# Nanobody design against a DUF7352 domain-containing protein

An isoleucine stands out on one strand of this target, offering the starting nanobody both a backbone for hydrogen bonding and a hydrophobic side chain for packing. The target is a DUF7352 domain-containing protein from Oceanospirillales, possibly a single domain of it. All complexes here are computer models, and the binding outcomes are predicted from them rather than measured.

Target sequence: MKTIHKYPLQEGINTLTLKQGFRIVRSEYLLIEKAVYLWIEEPLAVATPECSCQFKVVKTGEPIPENYVYLDTALDTLGPEAYHVYQLPAQEKQYQLSEVLQPPRKINQAALALLRQY

Starting nanobody (VHH): QVQLQESGGGLVAAGGSLRLSCAASGNISSFDSMGWYRQAPGKERELVASINRRGIISYADSVKGRFTISRDNAKNTVYLAMASLKPEDTAVYYCAAALPRGGLAYNYGEEDYDYWGQGTQVTVSS

Folding the sequences together gives this model.
């Protein structure tokens, strides 16, 4: 059995704790709330493992690391602003990620996983 | 009808390397997540590594830094490069693939994988 939850996002990096097997349904800018929201479908079973997931909200023209994955764009229907939602790579909790201010360009595929502490 | 065929398993000494391959009979660009699971005797099957069509990779903690998953859509193949092998890596390794679930993104658990290979034995001797 599943349900859909609504999560507010602030501009910048957001960390959500979600049940494994979640599905991101859509994003929208809610005028009354003045924030971007994600609607996320999640399992209701209490024993379902959880994961920590990160999303970044950026405005048009802001720089985006190449390893972030585009999800959706939420438009402010009253103004010109567009808020772009990106998903960050899994497992951003390792010291090597925080130590590397900018990953070296020669770090190959799966380099983030290799740079994480074992 | 989709079929997954593992290859590259076998016997290797501790500290050695192996490369597993999983060839799909269908176009693997139609799958979202592909991955490797393993099951040692008397243990539950566990995720080793996964990669989705957008290139997001996940590894089990026990294999980080030693194993590398990759996906070649042109060859309809997913790979697992295994280095610095340990006796505890001994298991049957299964390739798995999951169809897209819709929405902007989906987080796949073991029960969400639609297709499974027959498995290939990896044995690491001390």
């Amino acid at each position: 059995m599943k349900t859909i939850h609504k999560y507010p996002l602030q501009e910048g990096i957001n960390t959500l704790t979600l049940k494994q097997g979640f599905r991101i349904v859509r994003s929208e800018y809610l005028l009354i709330e003045k924030a971007v929201y994600l609607w996320i479908e999640e399992p209701l079973a209490v024993a379902t493992p959880e994961c920590s997931c990160q999303f970044k909200v950026v405005k048009t023209g802001e720089p985006i690391p190449e390893n972030y994955v585009y999800l959706d764009t939420a438009l402010d229907t009253l103004g010109p602003e567009a808020y772009h939602v990106y998903q960050l790579p899994a497992q951003e909790k390792q010291y090597q990620l925080s130590e590397v201010l900018q990953p070296p360009r020669k770090i190959n595929q799966a380099a983030l996983a290799l740079l994480r502490q074992y | 009808q989709v079929q997954l065929q593992e290859s590259g398993g076998g016997l290797v000494a501790a500290g050695g390397s192996l490369r597993l391959s999983c060839a799909a009979s269908g176009n693997i660009s139609s799958f979202d997540s592909m991955g490797w699971y393993r099951q040692a005797p008397g243990k539950e099957r566990e995720l080793v590594a996964s990669i989705n069509r957008r290139g997001i990779i996940s590894y089990a903690d026990s294999v980080k830094g030693r194993f590398t998953i990759s996906r070649d859509n042109a060859k309809n193949t997913v790979y697992l490069a295994m280095a610095s092998l340990k006796p505890e890596d001994t298991a049957v390794y299964y390739c798995a693939a999951a169809l897209p679930r819709g929405g902007l993104a989906y987080n796949y658990g073991e029960e969400d994988y639609d297709y499974w290979g027959q498995g290939t034995q990896v044995t690491v001797s001390s």

Numbering runs sequentially along each chain and follows no antibody scheme. Initially, the binder's CDR3 loop lies along target Gln20 to Arg26, which includes that isoleucine, Ile24. Its CDR2 loop meets target Val69 and Gln87. Every mutation is made in the binder, on the current lead, meaning the best design so far.

## CDR3 along the target strand

How does Tyr59Val + Leu104Trp compare with the starting design?

It scores far below it. Binder Leu104 pairs its backbone with target Ile24 and nestles against Ile24, Val25, Arg26, Leu71 and Asp72, while Tyr59 in CDR2 only grazes target Gln91. The mutant cannot be placed reliably on the target. Tryptophan may be too bulky for the leucine's niche, though the effects of the two mutations cannot be separated.

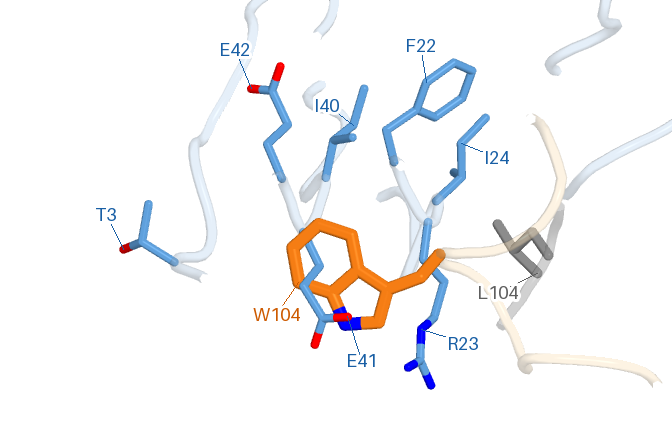
Leu104Trp, with the old side chain in gray, the new one in orange, and target residues including Phe22, Arg23 and Ile24 in blue. Here and below, any dashes link polar atoms that lie close in one sampled model; the description keeps to bonds found in a majority of the models.

What does Asn107Gly do in CDR3?

This mutant is expected to be a far stronger binder and becomes the current lead. The asparagine rested against target Gln20 and Phe22 and made an extra hydrogen bond to the Gly21 backbone. Glycine gives those up but keeps the backbone pairing with Gly21 and Phe22. The binder shifts, and its Arg101 loses a backbone hydrogen bond to target Arg23. Lost contacts do not explain a gain, but glycine's small size and flexibility may let the loop pair with less strain.

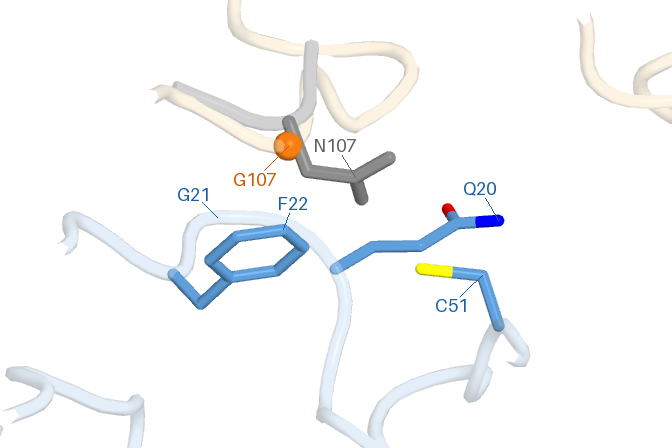
Asn107Gly beside target Gln20, Gly21, Phe22 and Cys51.

How does Gly109Asn fare, a little further along the loop?

It scores far below the current lead. Binder Gly109 only brushes target Gln20 and Gly21, yet with asparagine the complex becomes uncertain. The loop may need a bend here that glycine adopts more easily.

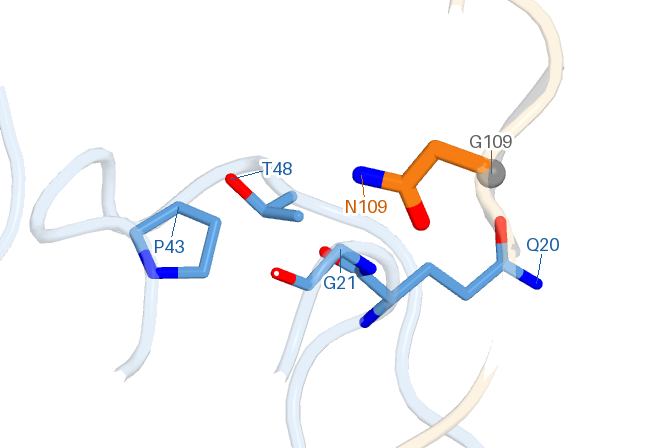
Gly109Asn with target Gln20, Gly21, Pro43 and Thr48.

## Side-chain packing in CDR2 and CDR3

What follows from Ile56Glu + Ile57Ala + Asp112Ala?

A much weaker binder is expected. In CDR2, Ile56 sits against target Val69, Gln87 and Pro89, and Ile57 skims target Ala90. Asp112 in CDR3 lightly touches target Gly21. The mutant has no dependable bound arrangement. Putting a charge against valine and proline is plausibly costly, but any of the mutations could contribute.

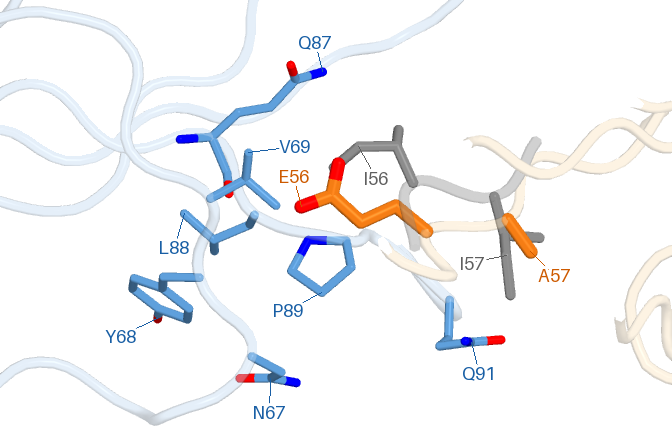
Ile56Glu + Ile57Ala near target Val69, Gln87 and Pro89.

Where does Leu104Val stand against the current lead?

It scores far below, and its position on the target is unresolved. Valine is hydrophobic too, but it is shorter and branches next to the backbone. It probably cannot reach across target Ile24, Val25 and Arg26 to Leu71 and Asp72 as leucine does.

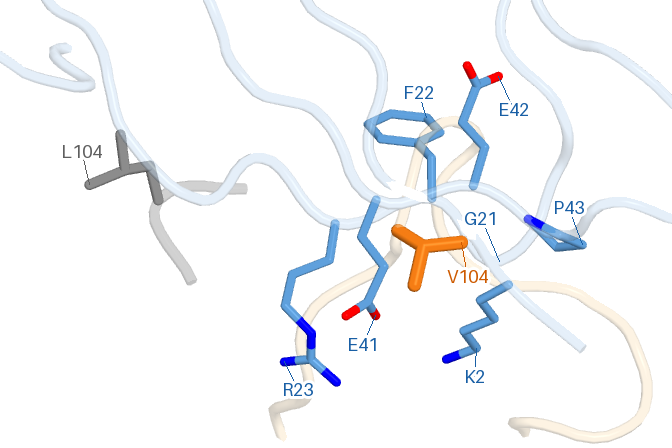
Leu104Val with target residues including Phe22, Arg23 and Glu41.

What is the effect of Tyr106Asn + Gly107Tyr?

The mutant is expected to be a far weaker binder. Binder Tyr106 lies over target Gly21, Phe22 and Arg23, next to the backbone pairing made by binder Gly107. With the ring moved along by one position, no convincing complex emerges. The change may both remove packing and crowd the paired backbones.

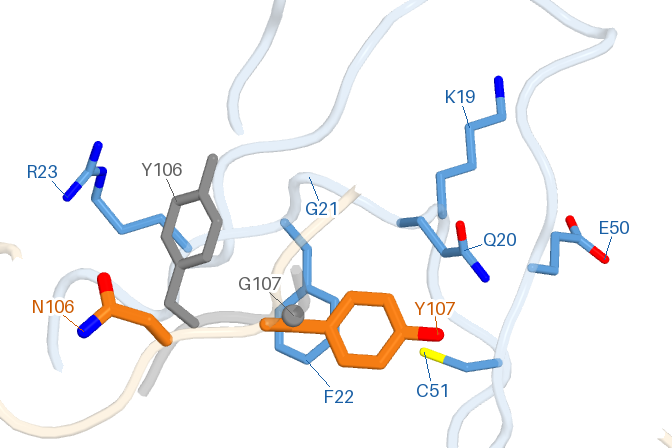
Tyr106Asn + Gly107Tyr near target Gly21, Phe22 and Arg23.

## CDR3 around target Gly21 and Arg23

How does Arg101Leu + Gly109Leu + Asp112Asn turn out?

It scores far below the current lead, with no trustworthy placement. The original residues make only glancing contact: binder Arg101 with target Arg23, Gly109 with target Gln20 and Gly21, and Asp112 with target Gly21. Such contacts explain little, so an altered loop shape is one possible cause.

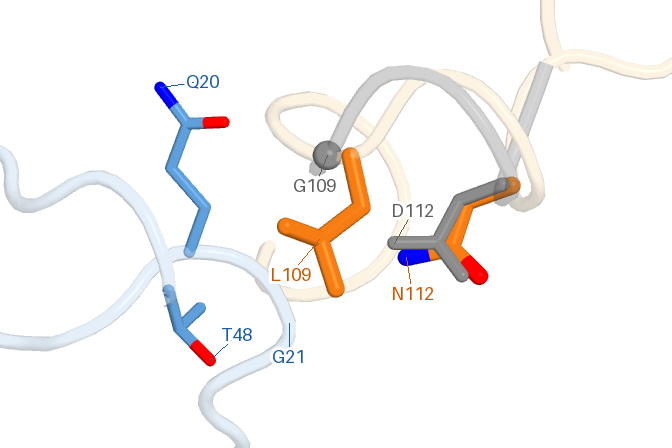
Gly109Leu + Asp112Asn with target Gln20, Gly21 and Thr48.

What happens with Gly103Thr + Ala105Tyr + Gly107Leu?

The prediction is a far weaker binder. Binder Gly103 grazes target Arg23 and Ile24, Ala105 packs and pairs with target Ile24, and Gly107 pairs with target Gly21 and Phe22. The mutant's contacts cannot be assigned reliably. All the replacements add bulk, which may hold the backbones apart.

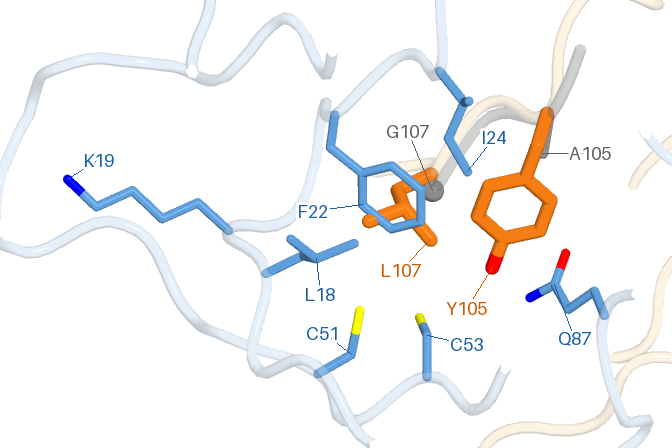
Ala105Tyr + Gly107Leu among target residues including Phe22, Ile24 and Cys51.

How does the aromatic exchange Tyr106Trp compare?

It scores far below the current lead. Tyrosine's fit over target Gly21, Phe22 and Arg23 gives way to an uncertain complex. Aromatic character alone seems insufficient, as tryptophan is larger and lacks the hydroxyl group.

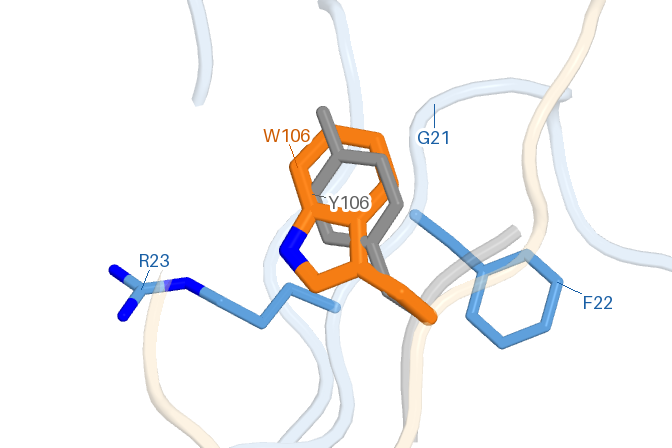
Tyr106Trp beside target Gly21, Phe22 and Arg23.

What comes of Asp112Ser by itself?

A much weaker binder is expected, with no well-defined way of docking. The faint contact between binder Asp112 and target Gly21 does not account for this. The aspartate might help maintain the shape of CDR3.

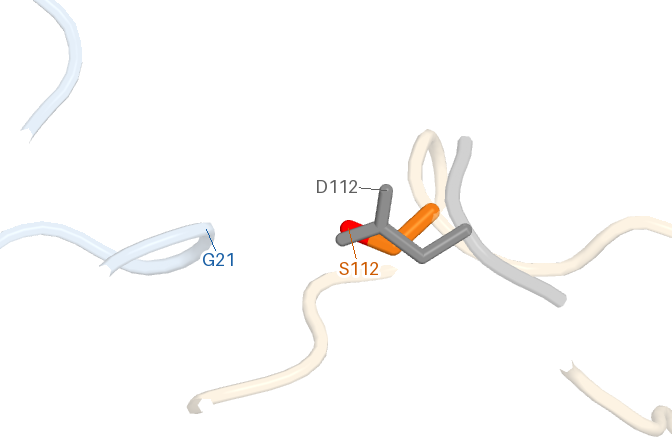
Asp112Ser with target Gly21.

How does the design respond to Gly102Trp?

The mutant scores far below the current lead. Binder Gly102 hydrogen-bonds through its backbone to target Arg23, whereas the tryptophan version cannot be positioned with confidence. A large ring may obstruct this approach or restrict the turn of the loop.

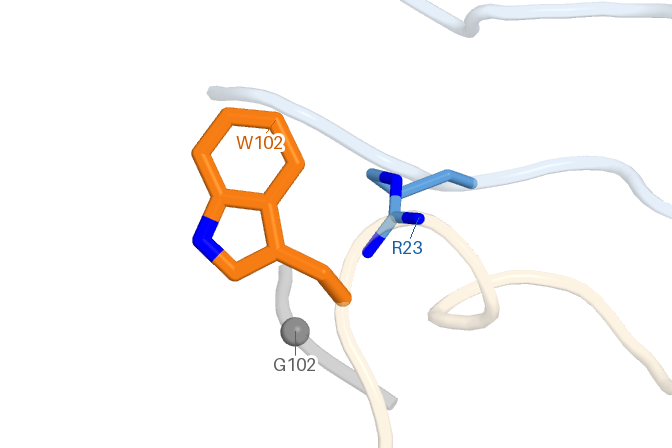
Gly102Trp with target Arg23.

What does Ile57Thr + Leu104Gly + Gly107Lys bring?

It is expected to be a far weaker binder, and its modeled complex is unreliable. Binder Ile57 hardly meets target Ala90, so the CDR3 mutations are likelier causes, though neither is isolated. One deletes the side chain lying against target Ile24 and its neighbors, and the other adds a long, charged one where the backbone pairs with target Gly21 and Phe22.

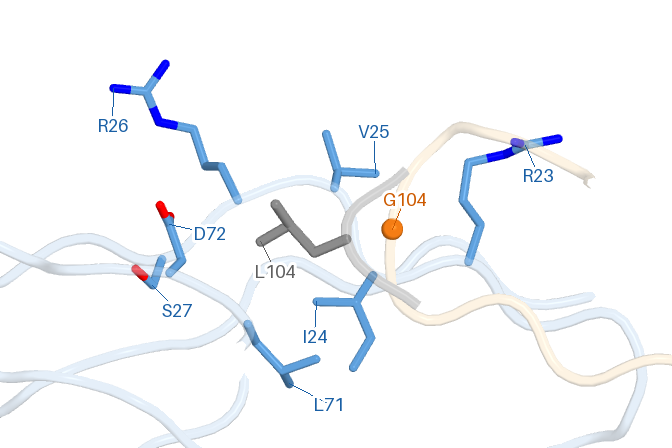
Leu104Gly with target Ile24, Val25, Arg26, Leu71 and Asp72.

Where does Gly107Ala + Tyr108Ile land?

It scores far below the current lead, without a clear binding geometry. Binder Tyr108 only brushes target Gln20 and Gly21. Even a methyl group at binder position 107 may disturb the pairing with target Gly21 and Phe22, but losing the tyrosine could also matter.

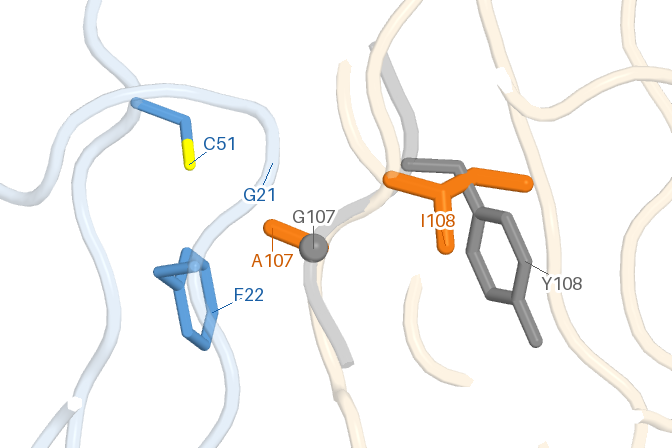
Gly107Ala + Tyr108Ile near target Gly21, Phe22 and Cys51.

## CDR2 and the edges of the interface

What results from Ile56Leu + Tyr59Asn + Ala105Gly?

The mutant scores above the current lead and replaces it. As the binder shifts, Leu56 keeps the isoleucine's contacts with target Val69 and Gln87 but not Pro89. Binder Asn59 pairs its backbone with target Ala90 and Glu92, where the tyrosine had no lasting contact. Binder Gly105 gives up packing against target Ile24 but retains the backbone bond. The added pairing may explain the gain, although no single mutation can be credited.

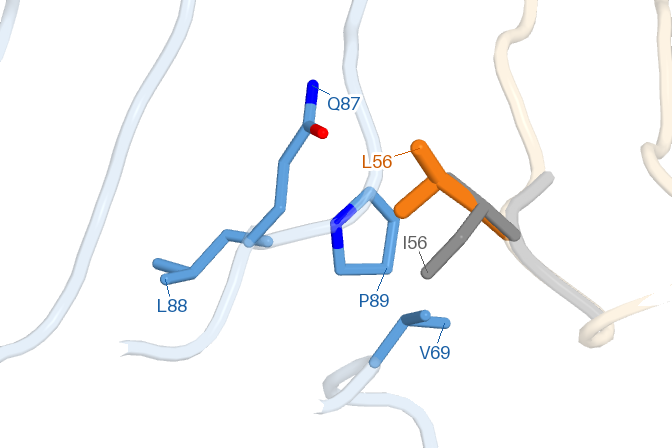
Ile56Leu with target Val69, Gln87, Leu88 and Pro89.

How does Arg53Ser + Glu111Thr fare?

It is expected to be a stronger binder, and both mutations are carried forward. Neither position 53 in CDR2 nor 111 in CDR3 touches the target consistently, before or after. Charged side chains become small polar ones, but direct contacts leave the gain unexplained.

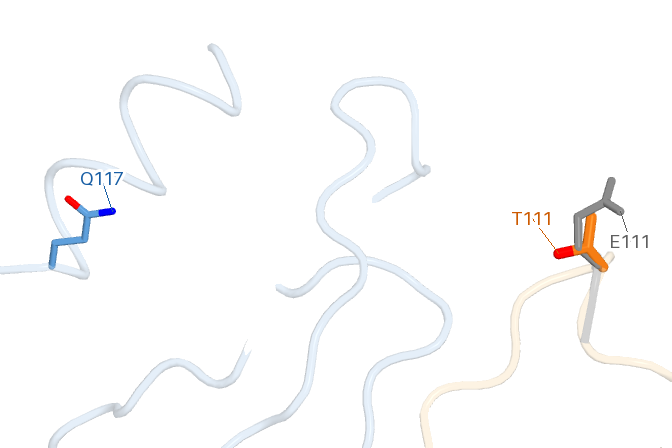
Glu111Thr with target Gln117.

## The whole interface

The best design is Arg53Ser + Ile56Leu + Tyr59Asn + Ala105Gly + Asn107Gly + Glu111Thr. It scores far above the start, and its interface is modeled with confidence.

Final sequence: QVQLQESGGGLVAAGGSLRLSCAASGNISSFDSMGWYRQAPGKERELVASINSRGLISNADSVKGRFTISRDNAKNTVYLAMASLKPEDTAVYYCAAALPRGGLGYGYGETDYDYWGQGTQVTVSS

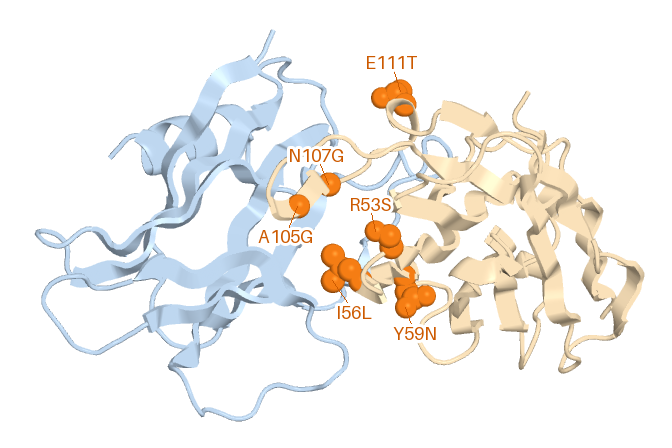
The final complex, with the target in pale blue, the binder in pale orange and side chains that differ from the start as orange spheres.

The predictions favor a binder that pairs its backbone with two stretches of this target. Along target Gly21 to Ile24, CDR3 positions 104 to 107 carry the interface. Leucine is favored at 104 for its hydrophobic reach, a small residue at 105, tyrosine at 106 for packing and a hydrogen bond to the Gly21 backbone, and glycine at 107. Nearby, binder Arg101 again bonds through its backbone to target Arg23.

Along target Ala90 to Glu92, the pairing comes from binder Ile57, Asn59 and Asp61, supported by packing from framework Leu47 and Lys64. Leucine or isoleucine at binder position 56 suits target Val69 and Gln87, while binder Arg54 rests on Val69 and bonds to the backbone of target Tyr70.

The predictions disfavor resizing binder Leu104 or Tyr106, adding side chains at Gly102, Gly107 or Gly109, and replacing Asp112. Less certainly, they also argue against a charge at 56 or bulk at 105. A CDR3 residue with little target contact is not necessarily free to change.